# Substitutions in a minibinder against a KaiC-like domain

A single phenylalanine is the only aromatic residue in this binding site, a patch of strands flanked by helices. The target is a KaiC-like domain-containing protein from the TACK group, possibly one domain of it, and the binder is a 78-residue helical minibinder. All structures here are computed, and each sequence change is judged by how a model rates the interface, with nothing measured.

Target sequence: MLSKAVEEGLTLLVVGDSTTRAMVFVKAASSSPRRQPSLFFSPYPGFTRLLVKASQALGAEGLMDSVLVSTVAAEPSKLEEVVGSLSSMLTEGLASVVAFDSLFAPAFKAAGRDVVERGKLTSALSMLRALARKGRICVLIMEASEPPRLISKYVDATWPQAPLTRLEP

Starting binder: MRRYARLKEALRGVGGLIDISKLDKLIAQASSRYKGPEEAEAWFRRVVEVYRRKGLLTEEEAEEYLRVGREIFRELRR

Here is the predicted structure of the unmutated complex.
């Protein structure tokens, strides 16, 4: 699943605890044959340490040399800014994996209360998926809990919630 | 400092986009020089400020280094 998603530029929904989300990001980024950086956006500055620990657990410490991080407030307007700013980069394939950690939940909440916000969210999701495909950039939408069913129309697959901390043979 | 310049320029409105490995190396250096996390953080902040003043980091990058560093050193005080 992850290697195909990285190769084709698929958009995945990842639901799980912070360790699981960090492990999925590192596995996806390490699966890329491309030498482009991978990007991690989160409202939690402490996630940087979890990414380093995940890379160590997966034997992928060298990957951190090509990972860029930014702390982004978990607000619909900030998510809109990030997605808008990424559009040119996505079409040019300037990244291997782009993760949005804990940034969509507030937008889903706003969309439940306001049809205008719903339109903004669905337009952003559609654009993100299309541009990621065009640029062959794997997009990870990561949340601690299951988002509304609406998201299923805008992602290519959902990653299982099984823990990724178990060692694989 | 010019690594990923096109990407960082595309994301100027988002805030600082920083290299995780460079951050990790600075944290490790601070921690190896000082036993106390307060002293280690003070050194870390001073180095980030020097980099900012010399133009090796933008204001946004320096702010992000400080934000992430503050969280890391806060956890180390436990």
């Amino acid at each position: 699943m992850l290697s195909k998603a990285v190769e084709e530029g698929l958009t995945l929904l990842v639901v799980g605890d912070s360790t699981t989300r960090a492990m999925v990001f590192v596995k996806a980024a390490s699966s890329s044959p491309r030498r482009q950086p991978s990007l991690f956006f989160s409202p939690y500055p402490g996630f940087t340490r979890l990414l380093v620990k995940a890379s160590q657990a997966l034997g992928a410490e060298g990957l951190m040399d090509s990972v860029l991080v930014s702390t982004v407030a978990a607000e619909p307007s900030k998510l809109e800014e990030v997605v808008g700013s990424l559009s040119s980069m996505l079409t040019e394939g300037l990244a291997s994996v782009v993760a949005f950690d804990s940034l969509f939940a507030p937008a889903f909440k706003a969309a439940g209360r306001d049809v205008v916000e719903r339109g903004k969210l669905t337009s952003a999701l559609s654009m993100l998926r299309a541009l990621a495909r065009k640029g062959r950039i794997c997009v990870l939408i990561m949340e601690a809990s299951e988002p509304p069913r609406l998201i299923s129309k805008y992602v290519d697959a959902t990653w299982p919630q099984a823990p990724l901390t178990r060692l694989e043979p | 400092m010019r690594r990923y310049a096109r990407l960082k320029e595309a994301l100027r409105g988002v805030g600082g986009l920083i290299d995780i490995s460079k951050l990790d190396k600075l944290i490790a250096q601070a921690s190896s020089r000082y036993k106390g996390p307060e002293e280690a953080e003070a050194w870390f902040r001073r180095v980030v400020e020097v980099y900012r003043r010399k133009g090796l980091l933008t204001e946004e990058e320096a702010e992000e280094y400080l934000r992430v560093g503050r969280e890391i050193f806060r956890e180390l005080r436990r």

The binder's first helix lies across target Leu39, Phe41 and Met89. The following loop and the start of the second helix run along the target strand from Val67 to Thr71, making backbone hydrogen bonds, while the fourth helix covers target Pro45, Thr48 and Thr71. Each variant is made from and compared with the reference, the best design so far, which at first is the starting binder.

## Ala10 to Glu and Glu64 to Ile

Binder Ala10, in the first helix, only grazes target Ser85 and Ser88. Binder Glu64, in the fourth, rests against target Ser70 and Thr71 and hydrogen-bonds to Thr71, including its backbone. Together the substitutions are predicted to be severely damaging, and the reference stays.

The model cannot place this variant with confidence. Isoleucine cannot make the glutamate's hydrogen bonds, and a charge at position 10 may fit poorly, but the effects cannot be separated.

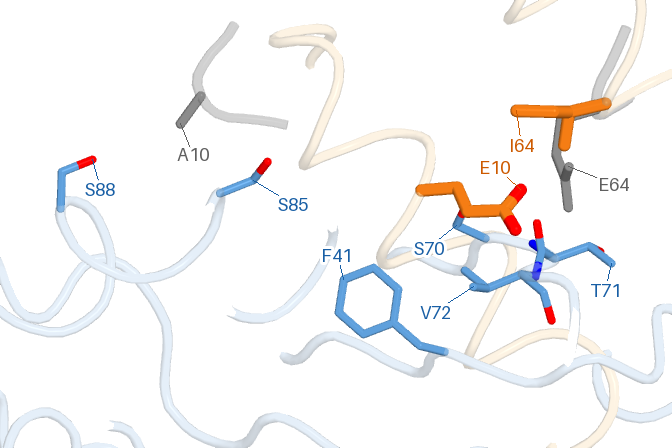
Glu64 to Ile and Ala10 to Glu are laid onto the earlier pose near target Ser70, Thr71, Ser85 and Ser88, with old side chains gray, new ones orange and target residues blue. Only one of the repeated predictions is pictured each time, with dashes for its possible hydrogen bonds; a bond that most other predictions lack is treated as absent in the text.

## Ile20 to Val

At the start of the second helix, binder Ile20 sits among target Thr48, Leu51, Val52, Met64, Val67 and Val69, and its backbone pairs with Val67. Valine is predicted to improve binding, and this variant becomes the reference.

Val20 keeps the backbone bond and most of the pocket but no longer reaches Leu51 or Val52. Binder Tyr4 gains a hydrogen bond to the backbone of target Asp65. The shorter side chain may let the binder settle more comfortably against the strand.

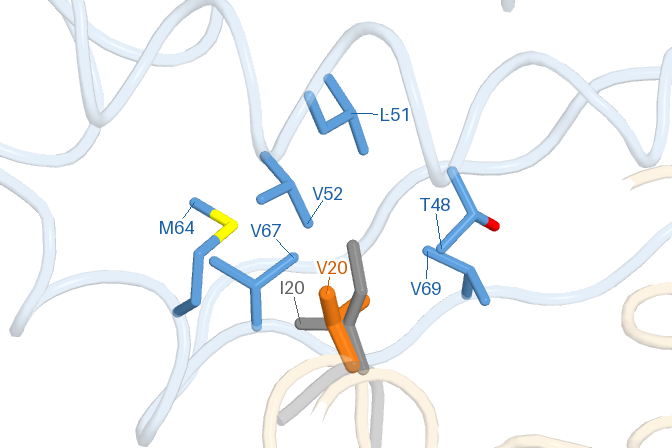
Ile20 to Val is shown with target Thr48, Leu51, Val52, Met64, Val67 and Val69.

## Leu17 to Met

Binder Leu17, in the loop, lies against target Leu68 and Val69. The predicted effect of methionine is negative, so leucine stays.

Met17 keeps those neighbors and also reaches target Leu39, Phe41 and Ser70. The added contacts do not explain the loss, though a compact leucine may simply fit this space better.

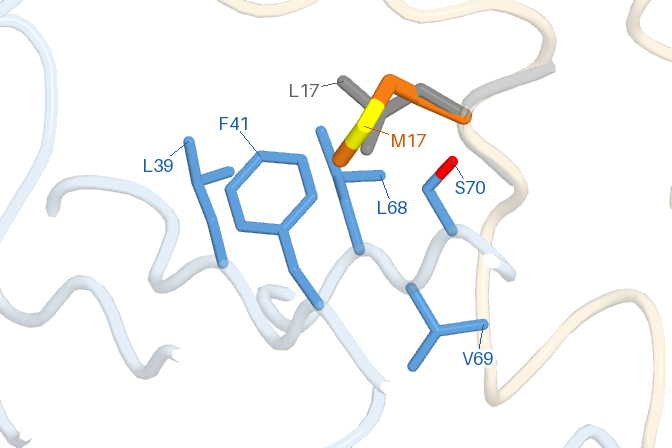
Leu17 to Met is shown with target Leu39, Phe41, Leu68, Val69 and Ser70.

## Ser21 to Met

Binder Ser21, in the second helix, touches target Met64 and Asp65, hydrogen-bonding to Asp65 and pairing backbones with Met64. Methionine is predicted to diminish binding sharply and is not kept.

Met21 touches the same residues without either bond. Binder Tyr4 also loses its bond to Asp65, and Val20 its contact with Met64. A long side chain with no hydroxyl probably disrupts this close polar fit.

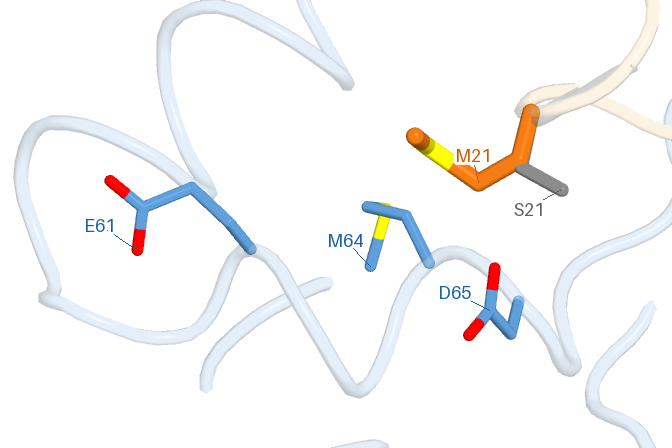
Ser21 to Met is shown with target Glu61, Met64 and Asp65.

## Leu17 to Trp

Here the binder leucine that meets target Leu68 and Val69 gives way to the largest aromatic side chain. This is computed to be strongly unfavorable, leaving the reference unchanged.

Trp17 extends to target Leu39, Phe41 and Ser70. Binder Arg6 picks up target Leu94, but binder Leu11 loses Ser85 and Leu86, and binder Val14 loses Val82. The ring seems to lever the first helix away from the target helix beside it.

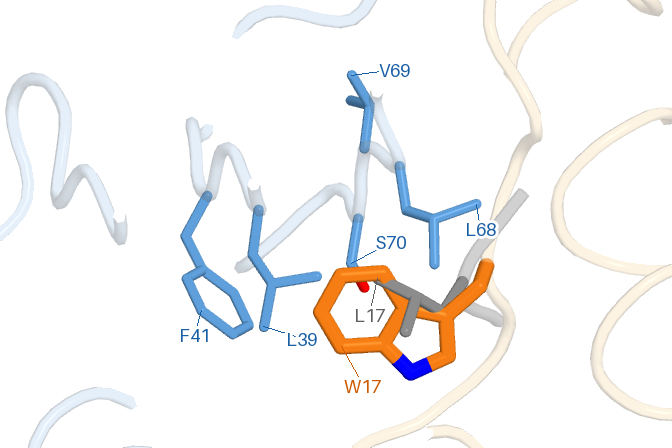
Leu17 to Trp is shown with target Leu39, Phe41, Leu68, Val69 and Ser70.

## Leu17 to Met and Ser21 to Gln

Binder Leu17 contacts target Leu68 and Val69, while Ser21 bonds to target Met64 and Asp65. The pair is predicted to impair binding, and neither is carried forward.

Met17 again spreads toward Phe41, and the first helix trades contacts with target Val82 and Ser85 for Met89 and Leu94. Gln21 retains the backbone pairing with Met64 but loses the bond to Asp65. Since Met17 is unfavorable alone, glutamine's share is uncertain.

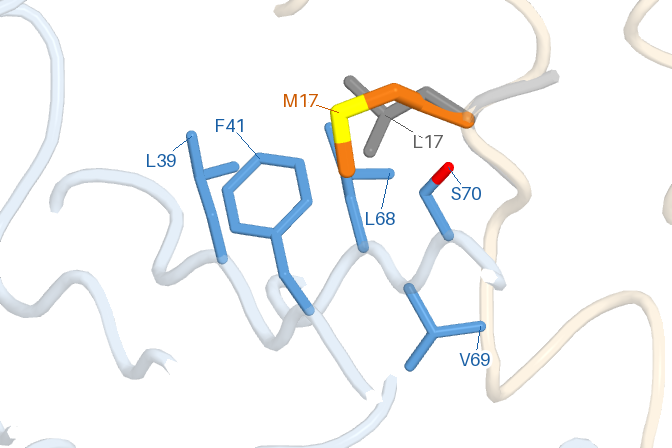
Leu17 to Met is shown in this variant with target Leu39, Phe41, Leu68, Val69 and Ser70.

## Val20 to Trp

Binder Val20 nestles against target Thr48, Met64, Val67 and Val69, with its backbone bonded to Val67. Tryptophan has a large negative predicted effect, and valine remains.

No reliable placement emerges. A pocket that favors valine over isoleucine probably has no room for an indole ring.

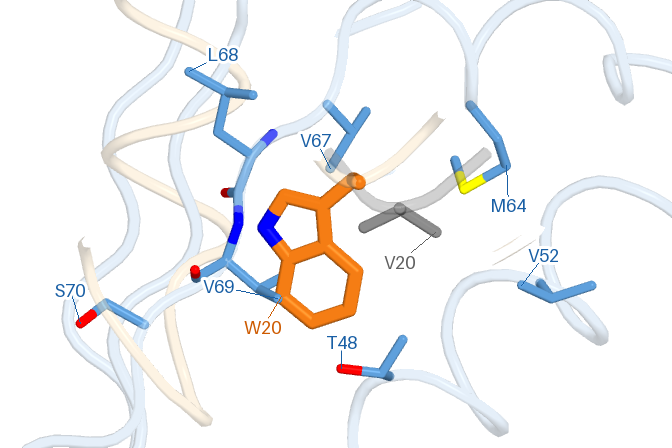
Val20 to Trp is laid onto the earlier pose among target Thr48, Val52, Met64, Val67 and Val69.

## Arg6 to Phe

Binder Arg6, in the first helix, forms a salt bridge with target Glu92. Phenylalanine is predicted to be tolerated, but with no clear gain it is not adopted.

Phe6 leans on target Leu94 instead, and binder Leu7 loses touch with Leu39. Either the salt bridge contributes little or the nonpolar contact makes up for it.

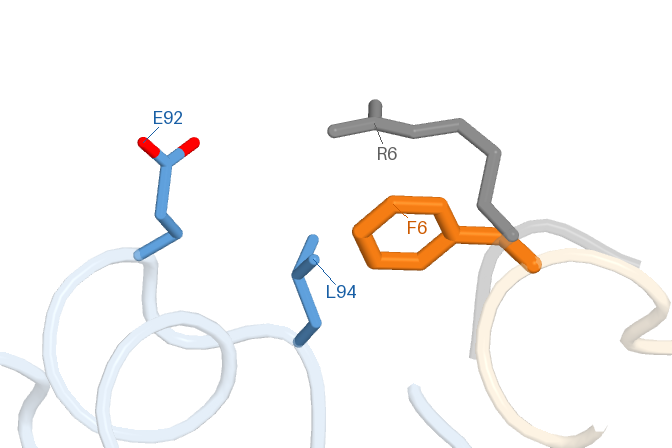
Arg6 to Phe is shown with target Glu92 and Leu94.

## Asp19 to Leu and Glu75 to Arg

Binder Asp19, in the loop, touches target Leu68. Binder Glu75, in the fourth helix, only brushes target Gly46 and Arg49. This combination is predicted to boost binding, and it joins Val20 in the new reference.

Leu19 contacts both Leu68 and Asp65, whereas Arg75 stays marginal near Gly46. Binder Tyr4, Arg6 and Leu11 gain target Ser66, Leu94 and Leu39 respectively, while Leu11 loses Ser85 and Val20 loses Thr48. Leucine plausibly covers Leu68 better and removes a negative charge near Asp65, but neither substitution is tested alone.

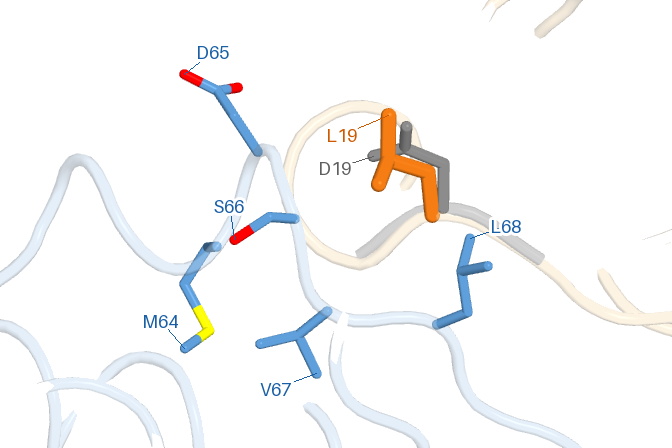
Asp19 to Leu is shown with target Met64, Asp65, Ser66, Val67 and Leu68.

## Glu64 to Phe

Binder Glu64 lies against target Ser70 and hydrogen-bonds to Thr71 at the end of the strand. An aromatic ring here is predicted to be highly damaging, and the reference holds.

Phe64 touches Val69, Ser70 and Thr71 but bonds to none of them. Among other rearrangements, binder Ile18 loses its packing against Val69. Nonpolar contact apparently cannot replace the carboxylate's hydrogen bonds.

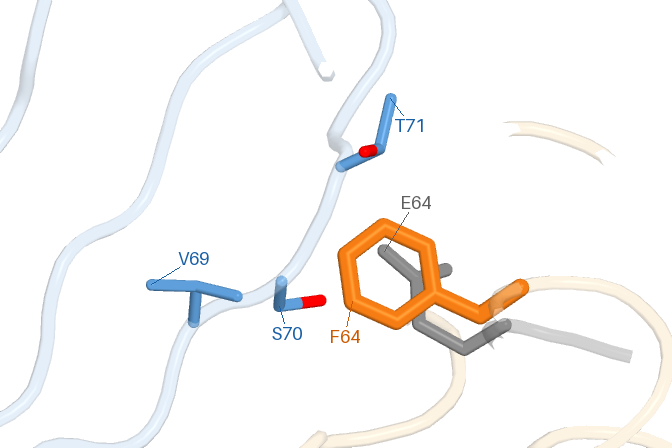
Glu64 to Phe is shown with target Val69, Ser70 and Thr71.

## Leu11 to Ile and Ser21 to Thr

Binder Leu11 now sits against target Leu39, Leu86 and Met89, and Ser21 bonds to Asp65 and the backbone of Met64. Replacing both is computed to be unfavorable, so both are retained.

Ile11 no longer reaches Leu39. Thr21 preserves the bond to Asp65 but loses those to Met64, and binder Tyr4 leaves target Ser66. Both new side chains branch close to the backbone, which can be awkward in a helix, and either could be responsible.

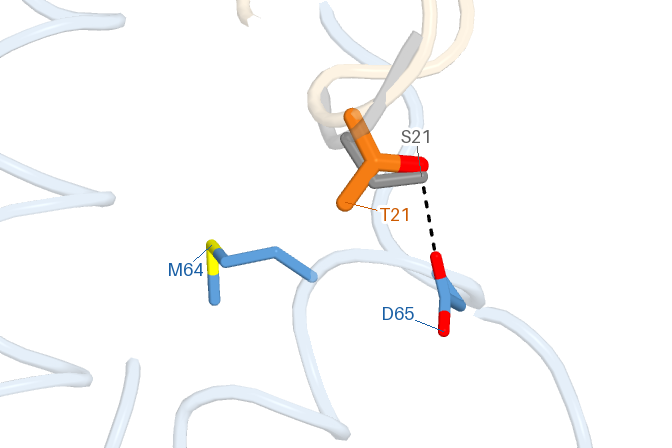
Ser21 to Thr is shown with target Met64 and Asp65.

## Arg67 to Lys

Binder Arg67, in the fourth helix, lies on target Pro45 and Thr71. With lysine, predicted binding is essentially unchanged, and the reference keeps arginine.

Lys67 meets the same residues, while binder Leu17 gains target Phe41 and Leu11 loses Leu39. The long aliphatic stem common to both side chains probably supplies the contact.

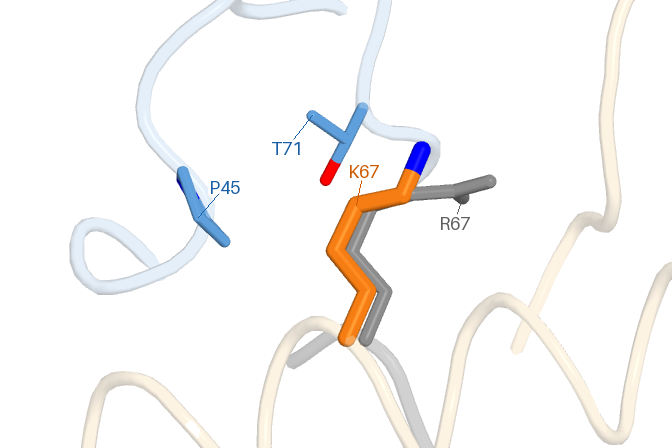
Arg67 to Lys is shown with target Pro45 and Thr71.

## Glu64 to Asn

This substitution puts a shorter, neutral polar residue in place of the binder glutamate that touches target Ser70 and bonds to Thr71. It is predicted to impair binding greatly and is dropped.

Asn64 hardly reaches either residue, and the hydrogen bonds disappear. Polarity alone seems insufficient: the position likely needs glutamate's length, its charge, or both.

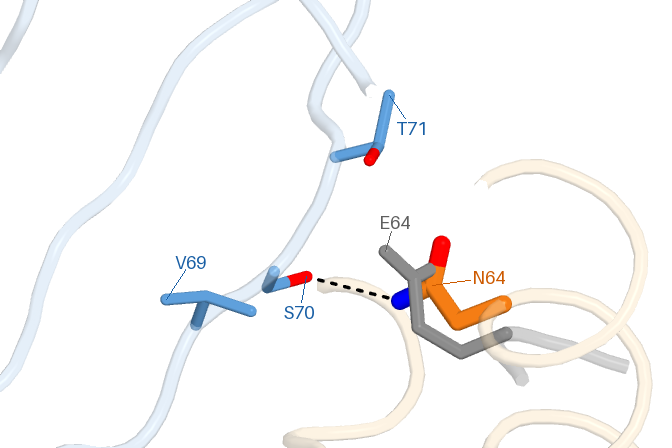
Glu64 to Asn is shown with target Val69, Ser70 and Thr71.

## Leu7 to Phe and Lys22 to Asp

Binder Leu7 occupies a nonpolar patch formed by target Pro37, Leu39, Met89 and Leu94, while binder Lys22 has no lasting contact with the target. The predicted effect is neutral, and the reference stands.

Phe7 keeps the patch and adds Leu68, and Asp22 remains off the interface. Binder Arg6 loses target Leu94 and Leu11 loses Leu39, so the ring may gain contact at its neighbors' expense.

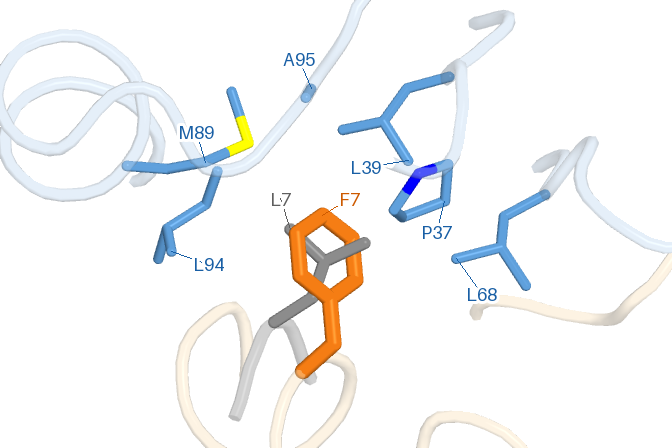
Leu7 to Phe is shown with target Pro37, Leu39, Leu68, Met89 and Leu94.

## Asp24 to Val and Arg67 to His

Binder Asp24, in the second helix, forms a salt bridge with target Arg49 and touches Val52. Binder Arg67 rests on target Pro45 and Thr71. Changing both is computed to be very unfavorable, and neither substitution is kept.

The binder shifts position, bringing Val24 against target Leu94 and leaving His67 without a steady partner. Binder Leu23 and Ile72 lose target Thr48 and Arg49 respectively. The missing salt bridge and the shorter side chain at 67 are both plausible causes.

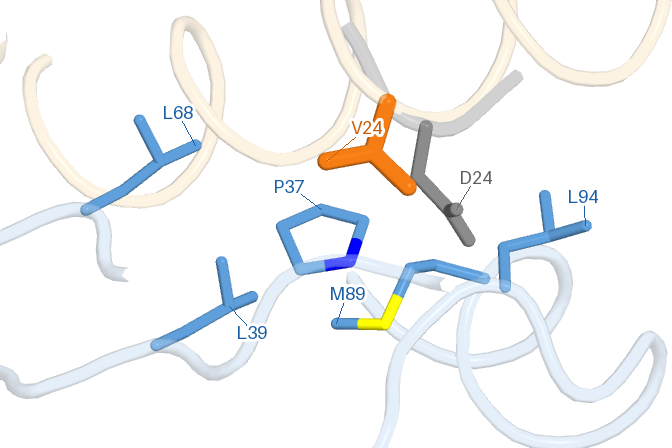
Asp24 to Val is shown with the old binder laid onto the new pose, near target Pro37, Leu39, Leu68, Met89 and Leu94.

## The resulting design

The best design overall carries Ile20 to Val, Asp19 to Leu and Glu75 to Arg. It is predicted to bind far better than the starting binder, and its interface is modelled with confidence.

Final binder: MRRYARLKEALRGVGGLILVSKLDKLIAQASSRYKGPEEAEAWFRRVVEVYRRKGLLTEEEAEEYLRVGREIFRRLRR

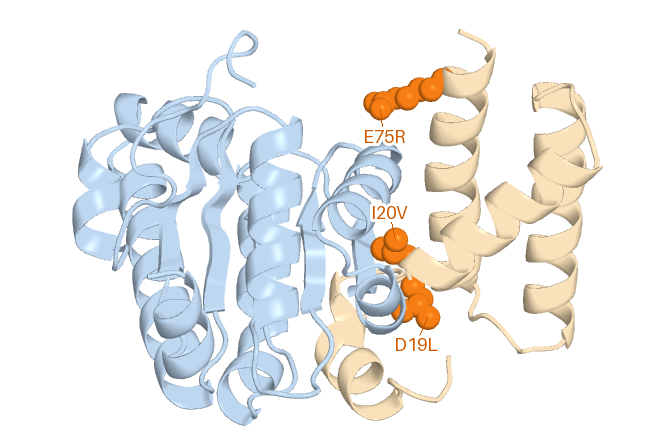
The final complex is shown with the target pale blue, the binder pale orange and the side chains that differ from the start as orange spheres.

## What this target wants

The predictions favor a binder that follows the target strand closely, with backbone hydrogen bonds from binder Gly16, Ile18 and Val20 to target Ser70, Val69 and Val67. Polar anchors flank this stretch. Binder Ser21 suits target Met64 and Asp65, and binder Glu64 suits target Thr71. Every variant that alters either one is predicted to bind less well.

Between the anchors, the predictions favor modest nonpolar side chains: valine at binder position 20 and leucine at 17. Leucine at 19 is favored in combination with Arg75. In the first helix, binder Leu7, Leu11 and Val14 cover the nonpolar surface around target Leu39, Phe41 and Met89. Binder Asp24, paired with target Arg49, is worth keeping, although its role is not isolated. There is more freedom at binder positions 6 and 7, where phenylalanine appears tolerated, and at 67, where lysine serves about as well as arginine.

The changes to avoid are extra bulk at binder positions 17 and 20 and the loss of hydrogen bonds at 21 and 64. On this surface, a side chain that touches more of the target is often predicted to bind no better.